# A 63-residue minibinder on an MBG domain-containing protein

Target, an MBG domain-containing protein from Lactobacillaceae (possibly one domain of it): VTYSGSGSKTYDGKPAEFNVQSVKWTGLTGLNTSTLTADDFTWSTADQQAPSAAGTYTLSLNEKGEAALRAANKNYNIQEISGSYSYTINPAEV

Starting minibinder: SNLLFLLGRRQNKDDPSLKGFKVIILRYNEKTGEWRIKQIILLAPDMSEEEAIKRMKELKAQQ

Predicted complex (target, then binder):
């Protein structure tokens, strides 16, 4: 089971807003991801918090998200879970 | 290369029966001088440490 996807915004001084529903999942038809929340993914930042600065960042499924995903899909023997979600904050124009 | 592979143990606090290993892949960002998480791969829950090491080596070879 693998996930991917991307999101972006232009720098506005506010923390990034991750849309968990924009994560794309592959490798299992009928995978139930409807119970996942933004807290089920961890930011690549040093403090693990949503960034505000321009740059490129990633989100990864955390252990809370693993538990939620497996609990929602107990009819499947999900093995490896891999992937990353990319988030970009573009510099503001002047 | 600018990648670092780490093998970590996990025991899931939300489901203690979910335990095993994960591979953490870090990428060095030359612009910021920081190592950032590129990817976390949650390995199969029943995988042994020996099997997890083999899987990490396979993943490293694929990069």
């Amino acid at each position: 089971v693998t996930y991917s996807g991307s999101g972006s915004k232009t720098y506005d001084g506010k923390p990034a807003e991750f849309n968990v529903q924009s994560v794309k999942w592959t490798g299992l038809t009928g995978l139930n991801t409807s119970t996942l929340t933004a807290d089920d993914f961890t930011w690549s930042t040093a403090d693990q918090q949503a960034p505000s600065a321009a740059g490129t960042y990633t989100l990864s499924l955390n252990e809370k998200g693993e538990a939620a995903l497996r609990a929602a899909n107990k009819n499947y023997n999900i093995q490896e879970i891999s992937g990353s979600y990319s988030y970009t904050i573009n510099p503001a124009e002047v | 290369s600018n990648l670092l592979f780490l093998l970590g143990r996990r025991q899931n606090k939300d489901d203690p029966s979910l335990k095993g290993f994960k591979v953490i892949i870090l990428r060095y960002n030359e612009k910021t001088g920081e190592w950032r998480i590129k990817q976390i791969i949650l390995l199969a829950p029943d995988m042994s440490e020996e099997e997890a090491i083999k899987r990490m080596k396979e993943l490293k070879a694929q990069q």

The site on the target combines strands, the loops beside them and a short helix. Thr56 to Leu61 and Glu80 to Ser82 offer strand edges and small polar side chains. The helix contributes Glu63, Glu66, Ala67 and Arg70, so acidic and basic groups sit close together.

The binder meets this surface mainly with its third strand, residues 36 to 43. Around it, Arg10 pairs with the target's Glu66, Lys22 with Glu63 and Arg55 with Glu80. All structures here are computed, and every statement about binding comes from a prediction model, not from a laboratory experiment. Each mutant is compared with the incumbent, the best design so far, and replaces it only if it is predicted to bind better.

## 1. Arg10Gln, Lys22Arg, Ala44Asp and Pro45Lys

In the starting design, loop residue Arg10 forms a salt bridge with the target's Glu66, though it also lies near Arg70, a like charge. Lys22, on strand 2, pairs with Glu63. In the loop after strand 3, Ala44 rests against Gln79 and Pro45 against Arg70.

The mutant is expected to be a much weaker binder, and the starting design remains the incumbent. The model finds no dependable placement for it, so its new contacts cannot be read. Loss of the positive charge opposite Glu66 may contribute.

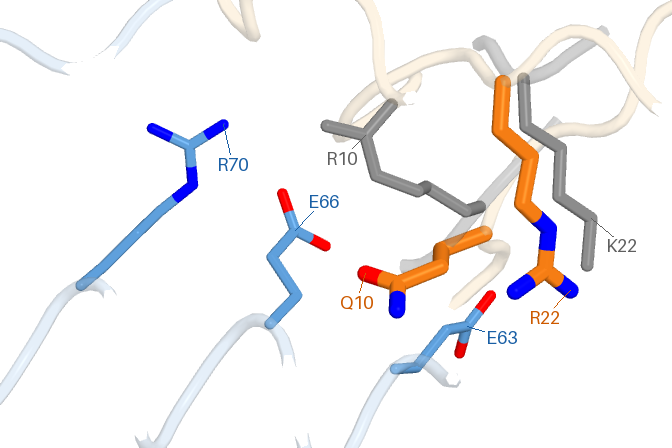
Close-up of Arg10Gln and Lys22Arg laid onto the earlier design's pose, with the old side chains gray, the new ones orange and the target's Glu63, Glu66 and Arg70 blue. Throughout, dashed lines are the polar contacts of just the one model drawn; some don't hold up in repeat predictions, and the text doesn't count them.

## 2. Arg36Trp and Leu43Phe

Both residues lie on strand 3. Arg36 hydrogen-bonds through its side chain to the backbone of the target's Thr56 and lies against Tyr57. Leu43 packs on Glu80.

This mutant is expected to be a stronger binder and becomes the incumbent. Trp36 now covers Ser44, Thr45 and Tyr57, while Phe43 keeps Glu80 and adds a backbone hydrogen bond to Arg70. Nearby, Glu34 gains Ala46, and Ile37 gains Gln48 and paired backbone bonding with Ser44. The broad aromatic face of Trp36 probably suits Tyr57, but the two substitutions are not separated.

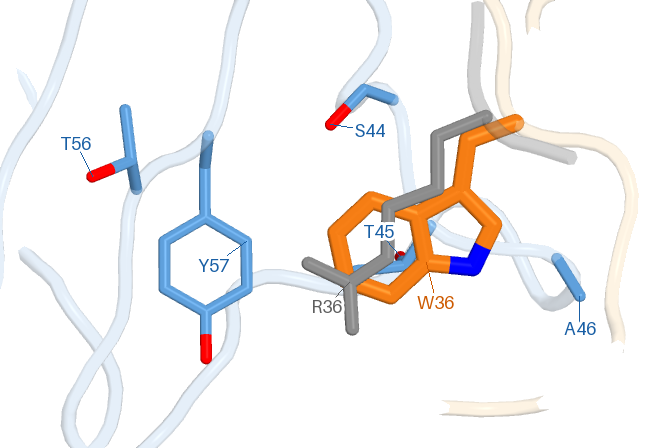
Close-up of Arg36Trp with the target's Ser44, Thr45, Ala46, Thr56 and Tyr57.

## 3. Arg10Val, Asp14Tyr, Ile41Met and Ala44Tyr

Arg10 packs on the target's Glu63 and pairs with Glu66. Asp14 lies against Lys64, Ile41 covers Glu80 and Ser82, and Ala44 shares backbone hydrogen bonds with Gln79.

The mutant is expected to be a weaker binder, so the incumbent stands. Val10 has no lasting contact with the target. Tyr14 reaches Glu63 and Lys64, and Met41 keeps the contacts of Ile41. Tyr44 trades Gln79 for Glu66 and Arg70. An uncharged valine cannot replace arginine's attraction to the acidic helix, which may be part of the cost.

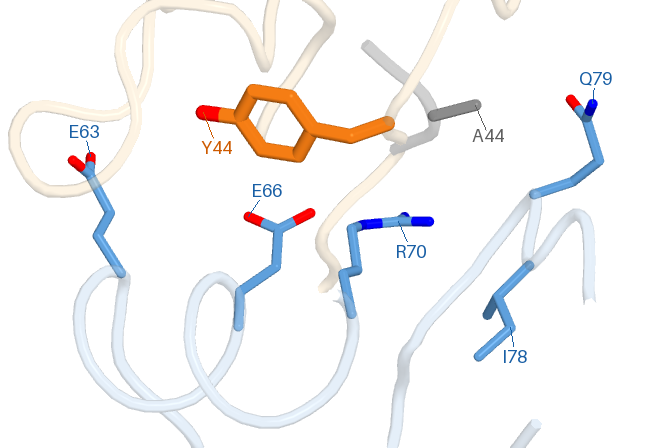
Close-up of Ala44Tyr with the target's Glu63, Glu66, Arg70, Ile78 and Gln79.

## 4. Glu34His, Ile37Phe, Ile41Glu and Phe43Lys

All four positions are on strand 3. Glu34 touches the target's Ala46. Ile37 packs on Ser44 and Gln48, with backbone hydrogen bonds to Ser44 and Thr58. Ile41 covers Glu80 and Ser82, and Phe43 packs on Glu80 while its backbone bonds to Arg70.

The prediction is a much weaker binder, and the incumbent is kept. No reliable pose emerges. One likely problem is Ile41Glu, which sets a negative charge beside Glu80.

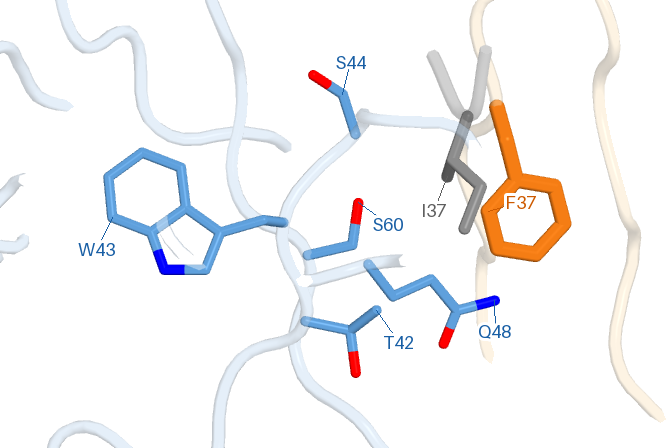
Close-up of Ile37Phe laid onto the earlier design's pose, with the target's Thr42, Trp43, Ser44, Gln48 and Ser60.

## 5. Lys22Ala, Ile24Val, Trp36Arg and Arg55Lys

Lys22 forms a salt bridge with the target's Glu63, and Arg55, on the binder's helix, forms one with Glu80. Trp36 packs on Ser44, Thr45 and Tyr57. Ile24 has no steady contact with the target.

Again a much weaker binder is expected, and the incumbent does not change. The model cannot place the mutant with confidence. Trp36Arg gives up the aromatic surface facing Tyr57, a plausible share of the loss.

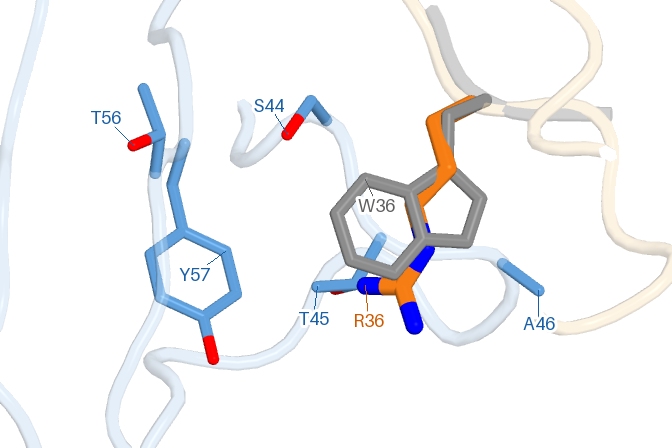
Close-up of Trp36Arg laid onto the earlier design's pose, with the target's Ser44, Thr45, Ala46, Thr56 and Tyr57.

## 6. Leu4Lys, Lys13Val, Lys19Arg and Leu42Arg

Residues 4, 13 and 19 have no steady contact with the target. Leu42, on strand 3, packs on Leu61 and Glu66 and shares backbone hydrogen bonds with Ile81.

This mutant is expected to be a stronger binder and is the new incumbent. Arg42 keeps the backbone bonding to Ile81, forms a salt bridge with Glu66, hydrogen-bonds to the backbone of Leu61 and also touches Asn62 and Glu63. The other three new residues still make no steady contact. Elsewhere, Leu18 loses Ala67 and Arg70, while Arg10 gains Ala67. The new positive charge opposite Glu66 is the likeliest benefit, although the others are not excluded.

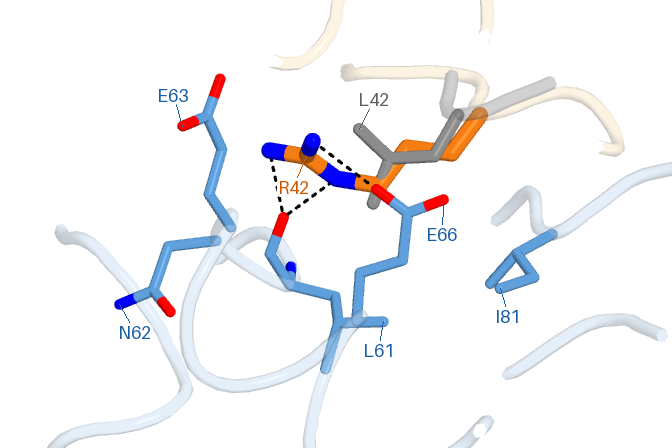
Close-up of Leu42Arg with the target's Leu61, Asn62, Glu63, Glu66 and Ile81.

## 7. Arg9Glu and Glu34Asn

Loop residue Arg9 only grazes the target's Glu63. Glu34 packs on Ala46.

The mutant is expected to be a much weaker binder, and the incumbent holds. Glu9 still just reaches Glu63, and Asn34 has no steady contact. Trp36 also loses Thr45, and Ile37 loses its backbone pairing with Ser44. Bringing a negative charge near Glu63 is probably unfavorable, but these modest contact changes do not fully explain so large a drop.

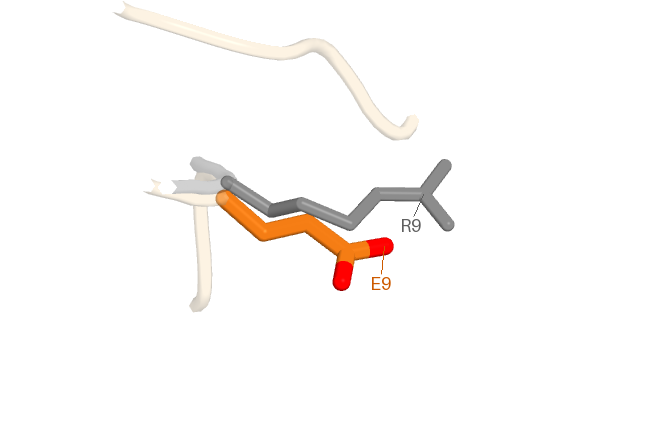
Close-up of Arg9Glu, with no target residue close enough to be drawn.

## 8. Trp36Val, Ile37Asn, Ile40Gln and Arg42Asn

These strand 3 residues form much of the interface. Trp36 packs on the target's Ser44, Thr45 and Tyr57, and Ile37 on Ser44, with backbone bonds there and to Thr58. Ile40 covers Ser60, and Arg42 pairs with Glu66.

A much weaker binder is predicted, leaving the incumbent in place. The pose is no longer trustworthy. Asparagine at 42 has no charge to offer Glu66, one likely factor among four substitutions.

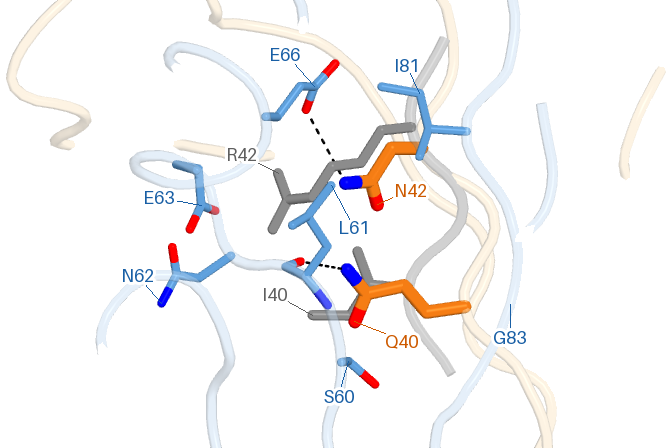
Close-up of Arg42Asn and Ile40Gln with the target's Ser60, Leu61, Asn62, Glu63, Glu66, Ile81 and Gly83.

## 9. Arg9Lys, Arg10Trp, Gln11His and Ala44Trp

Arg9 barely reaches the target's Glu63, while Arg10 packs on Glu63, Glu66 and Ala67. The backbone of Gln11 bonds to Glu63, and Ala44 pairs through its backbone with Gln79.

The mutant is expected to be a much weaker binder, and the incumbent stays. Its position on the target is unresolved. Arg10Trp removes a positive charge from beside two glutamates, which may matter here.

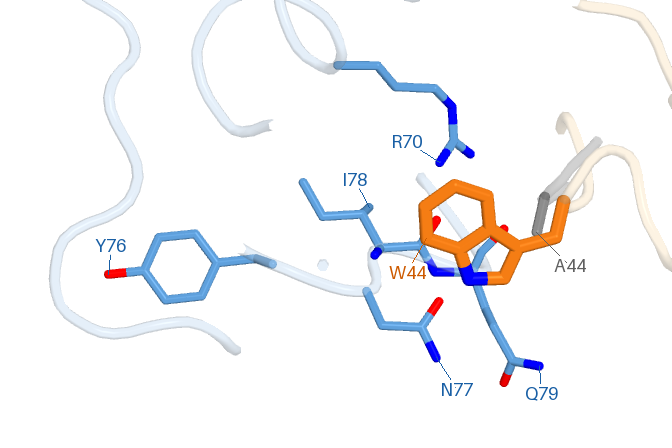
Close-up of Ala44Trp with the target's Arg70, Tyr76, Asn77, Ile78 and Gln79.

## 10. Phe43Gln and Ala44Ser

Phe43 packs on the target's Glu80 and bonds through its backbone to Arg70. Its neighbor Ala44 packs on Gln79 and shares backbone hydrogen bonds with it.

Much weaker binding is predicted, and the incumbent is retained. No dependable pose remains. Exchanging an aromatic ring for a polar amide at 43 may be the larger disturbance, but the pair is not split.

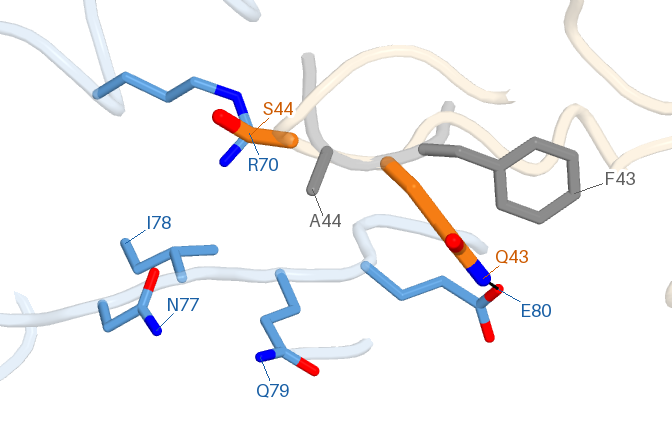
Close-up of Phe43Gln and Ala44Ser with the target's Arg70, Asn77, Ile78, Gln79 and Glu80.

## 11. Asn12Gln, Trp36Arg, Arg42Lys and Asp46Lys

Asn12 hydrogen-bonds to the target's Glu63, and Asp46 to Asn77. Trp36 packs on Ser44, Thr45 and Tyr57. Arg42 pairs with Glu66 and bonds to the backbone of Leu61.

The mutant is expected to be a much weaker binder, so the incumbent remains. The model does not commit to a pose. Loss of the aromatic group at 36 is a likely contributor; Arg42Lys at least preserves the charge.

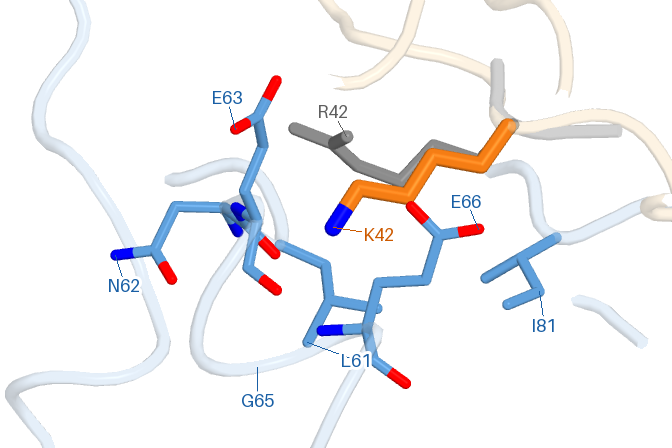
Close-up of Arg42Lys laid onto the earlier design's pose, with the target's Leu61, Asn62, Glu63, Gly65, Glu66 and Ile81.

## 12. Gln11Lys and Ile41Tyr

Gln11 bonds through its backbone to the target's Glu63. Ile41 packs on Glu80 and Ser82.

This mutant is expected to be a stronger binder and takes over as the incumbent. Lys11 has no steady contact, whereas Tyr41 still covers Glu80 and Ser82. Arg10 now forms a salt bridge with Glu63 and is no longer close to Arg70, and Leu18 regains Ala67. Tyrosine's larger, partly polar ring may suit Glu80 and Ser82, but the contacts do not show which substitution helps.

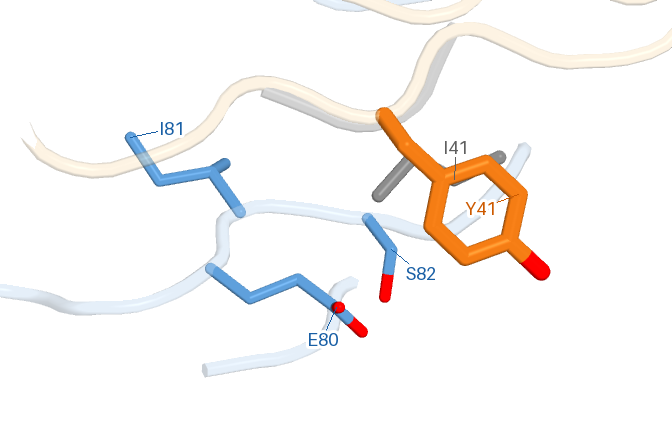
Close-up of Ile41Tyr with the target's Glu80, Ile81 and Ser82.

## 13. Trp36Ala and Ile40Val

Trp36 packs on the target's Ser44, Thr45, Ala46 and Tyr57, and Ile40 on Ser60.

The expected result is a much weaker binder, and the incumbent is unchanged. Val40 still packs on Ser60, but Ala36 touches nothing steadily. Glu34 loses Ala46, and Ile37 loses its backbone pairing with Ser44. The missing aromatic surface at 36 is the likelier cause, since valine keeps its contact.

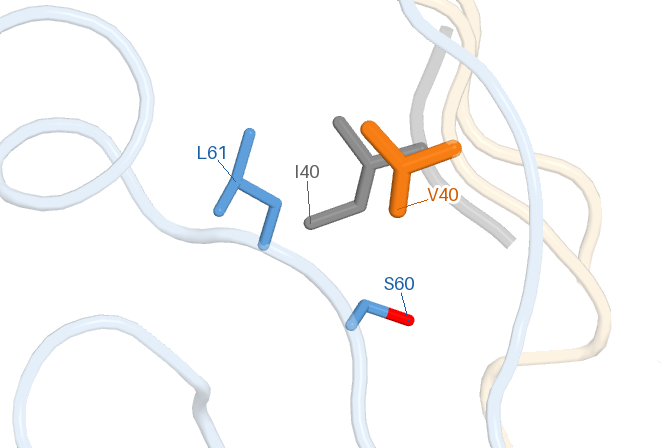
Close-up of Ile40Val with the target's Ser60 and Leu61.

## 14. Arg10Gln, Tyr41Phe, Asp46Ser and Arg55Glu

Arg10 forms a salt bridge with the target's Glu63, and Arg55 with Glu80. Tyr41 packs on Glu80 and Ser82, and Asp46 hydrogen-bonds to Asn77.

This mutant is expected to be a much weaker binder, and the incumbent is kept. It has no well-defined pose. Arg55Glu probably turns attraction to Glu80 into repulsion; the effect of Tyr41Phe alone stays unknown.

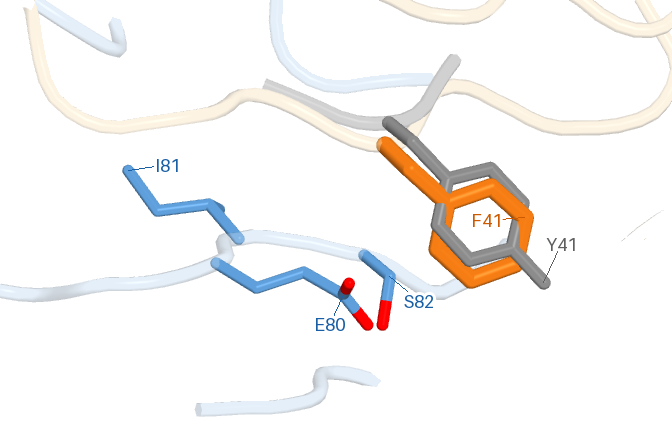
Close-up of Tyr41Phe laid onto the earlier design's pose, with the target's Glu80, Ile81 and Ser82.

## 15. Glu34Trp, Gln39Leu, Pro45Thr and Arg55Met

Glu34 packs on the target's Ala46. Gln39 hydrogen-bonds through its side chain to the backbone of Gly83. Pro45 makes only slight contact with Arg70 and Asn77, and Arg55 pairs with Glu80.

Much weaker binding is expected, and the incumbent stands. The prediction gives no clear pose. Leucine at 39 cannot make the side-chain hydrogen bond to Gly83, a plausible part of the loss.

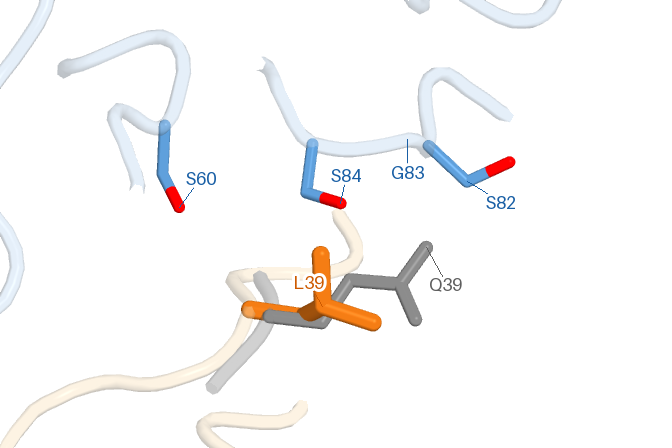
Close-up of Gln39Leu laid onto the earlier design's pose, with the target's Ser60, Ser82, Gly83 and Ser84.

## 16. Lys38Glu and Arg55Lys

Lys38, on strand 3, has only light contact with the target's Thr58, Ser60 and Ser84. Arg55 forms a salt bridge with Glu80.

The mutant is expected to be a much weaker binder and does not displace the incumbent. Its pose is uncertain. Lys38Glu reverses a charge and Arg55Lys preserves one, but the contacts do not explain the size of the drop.

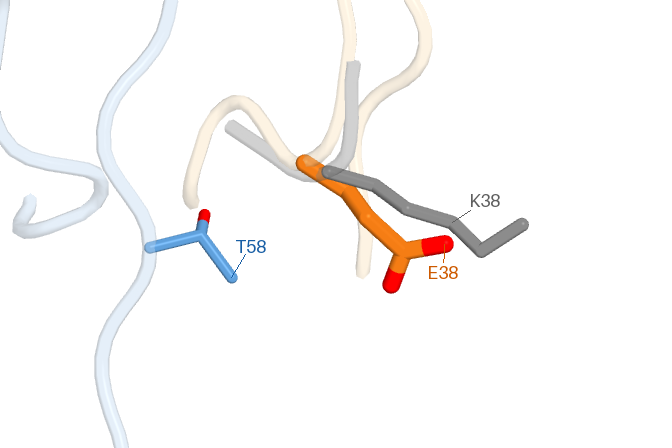
Close-up of Lys38Glu laid onto the earlier design's pose, with the target's Thr58.

## The final design and what this target wants

The best design overall is mutant 12, which is expected to be a much stronger binder than the starting one. It carries the substitutions of mutants 2, 6 and 12.

Final design: SNLKFLLGRRKNVDDPSLRGFKVIILRYNEKTGEWWIKQIYRFAPDMSEEEAIKRMKELKAQQ

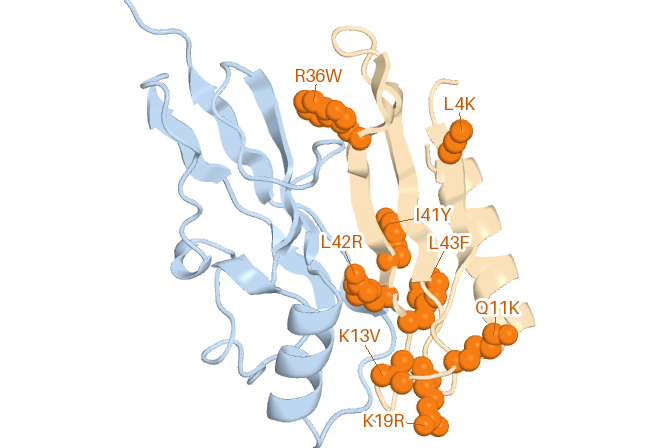
The whole final complex, with the target pale blue, the binder pale orange and the side chains that differ from the start shown as orange spheres.

The predictions favor a binder that lays its third strand along the target and holds it with backbone hydrogen bonds to Ser44, Thr58 and Ile81. Position 36 has the most consistent record: tryptophan covers Ser44 to Ala46 and Tyr57, and every mutant that replaces it with arginine, valine or alanine is predicted to be much weaker. An aromatic residue also looks favorable at 43, over Glu80, where lysine and glutamine both appear in failing mutants. Tyrosine at 41 belongs to the best design, though its own contribution is not isolated.

The target's acidic residues call for positive partners: Arg42 for Glu66, Arg10 for Glu63 and Arg55 for Glu80. Charge alone may not be enough, because mutants with lysine at 42 or 55 are also predicted to be much weaker, always with other substitutions present. Gln39 is worth keeping for its hydrogen bond to Gly83, as is the small Ala44 beside Gln79, where none of the four replacements appears in an improved mutant.

What the predictions advise against is adding negative charge near Glu63 or Glu80, stripping the arginines that face the acidic residues, or trimming the aromatic surface at 36. Most substitutions were tested in groups, so these lessons are firmer for the pattern as a whole than for any single residue.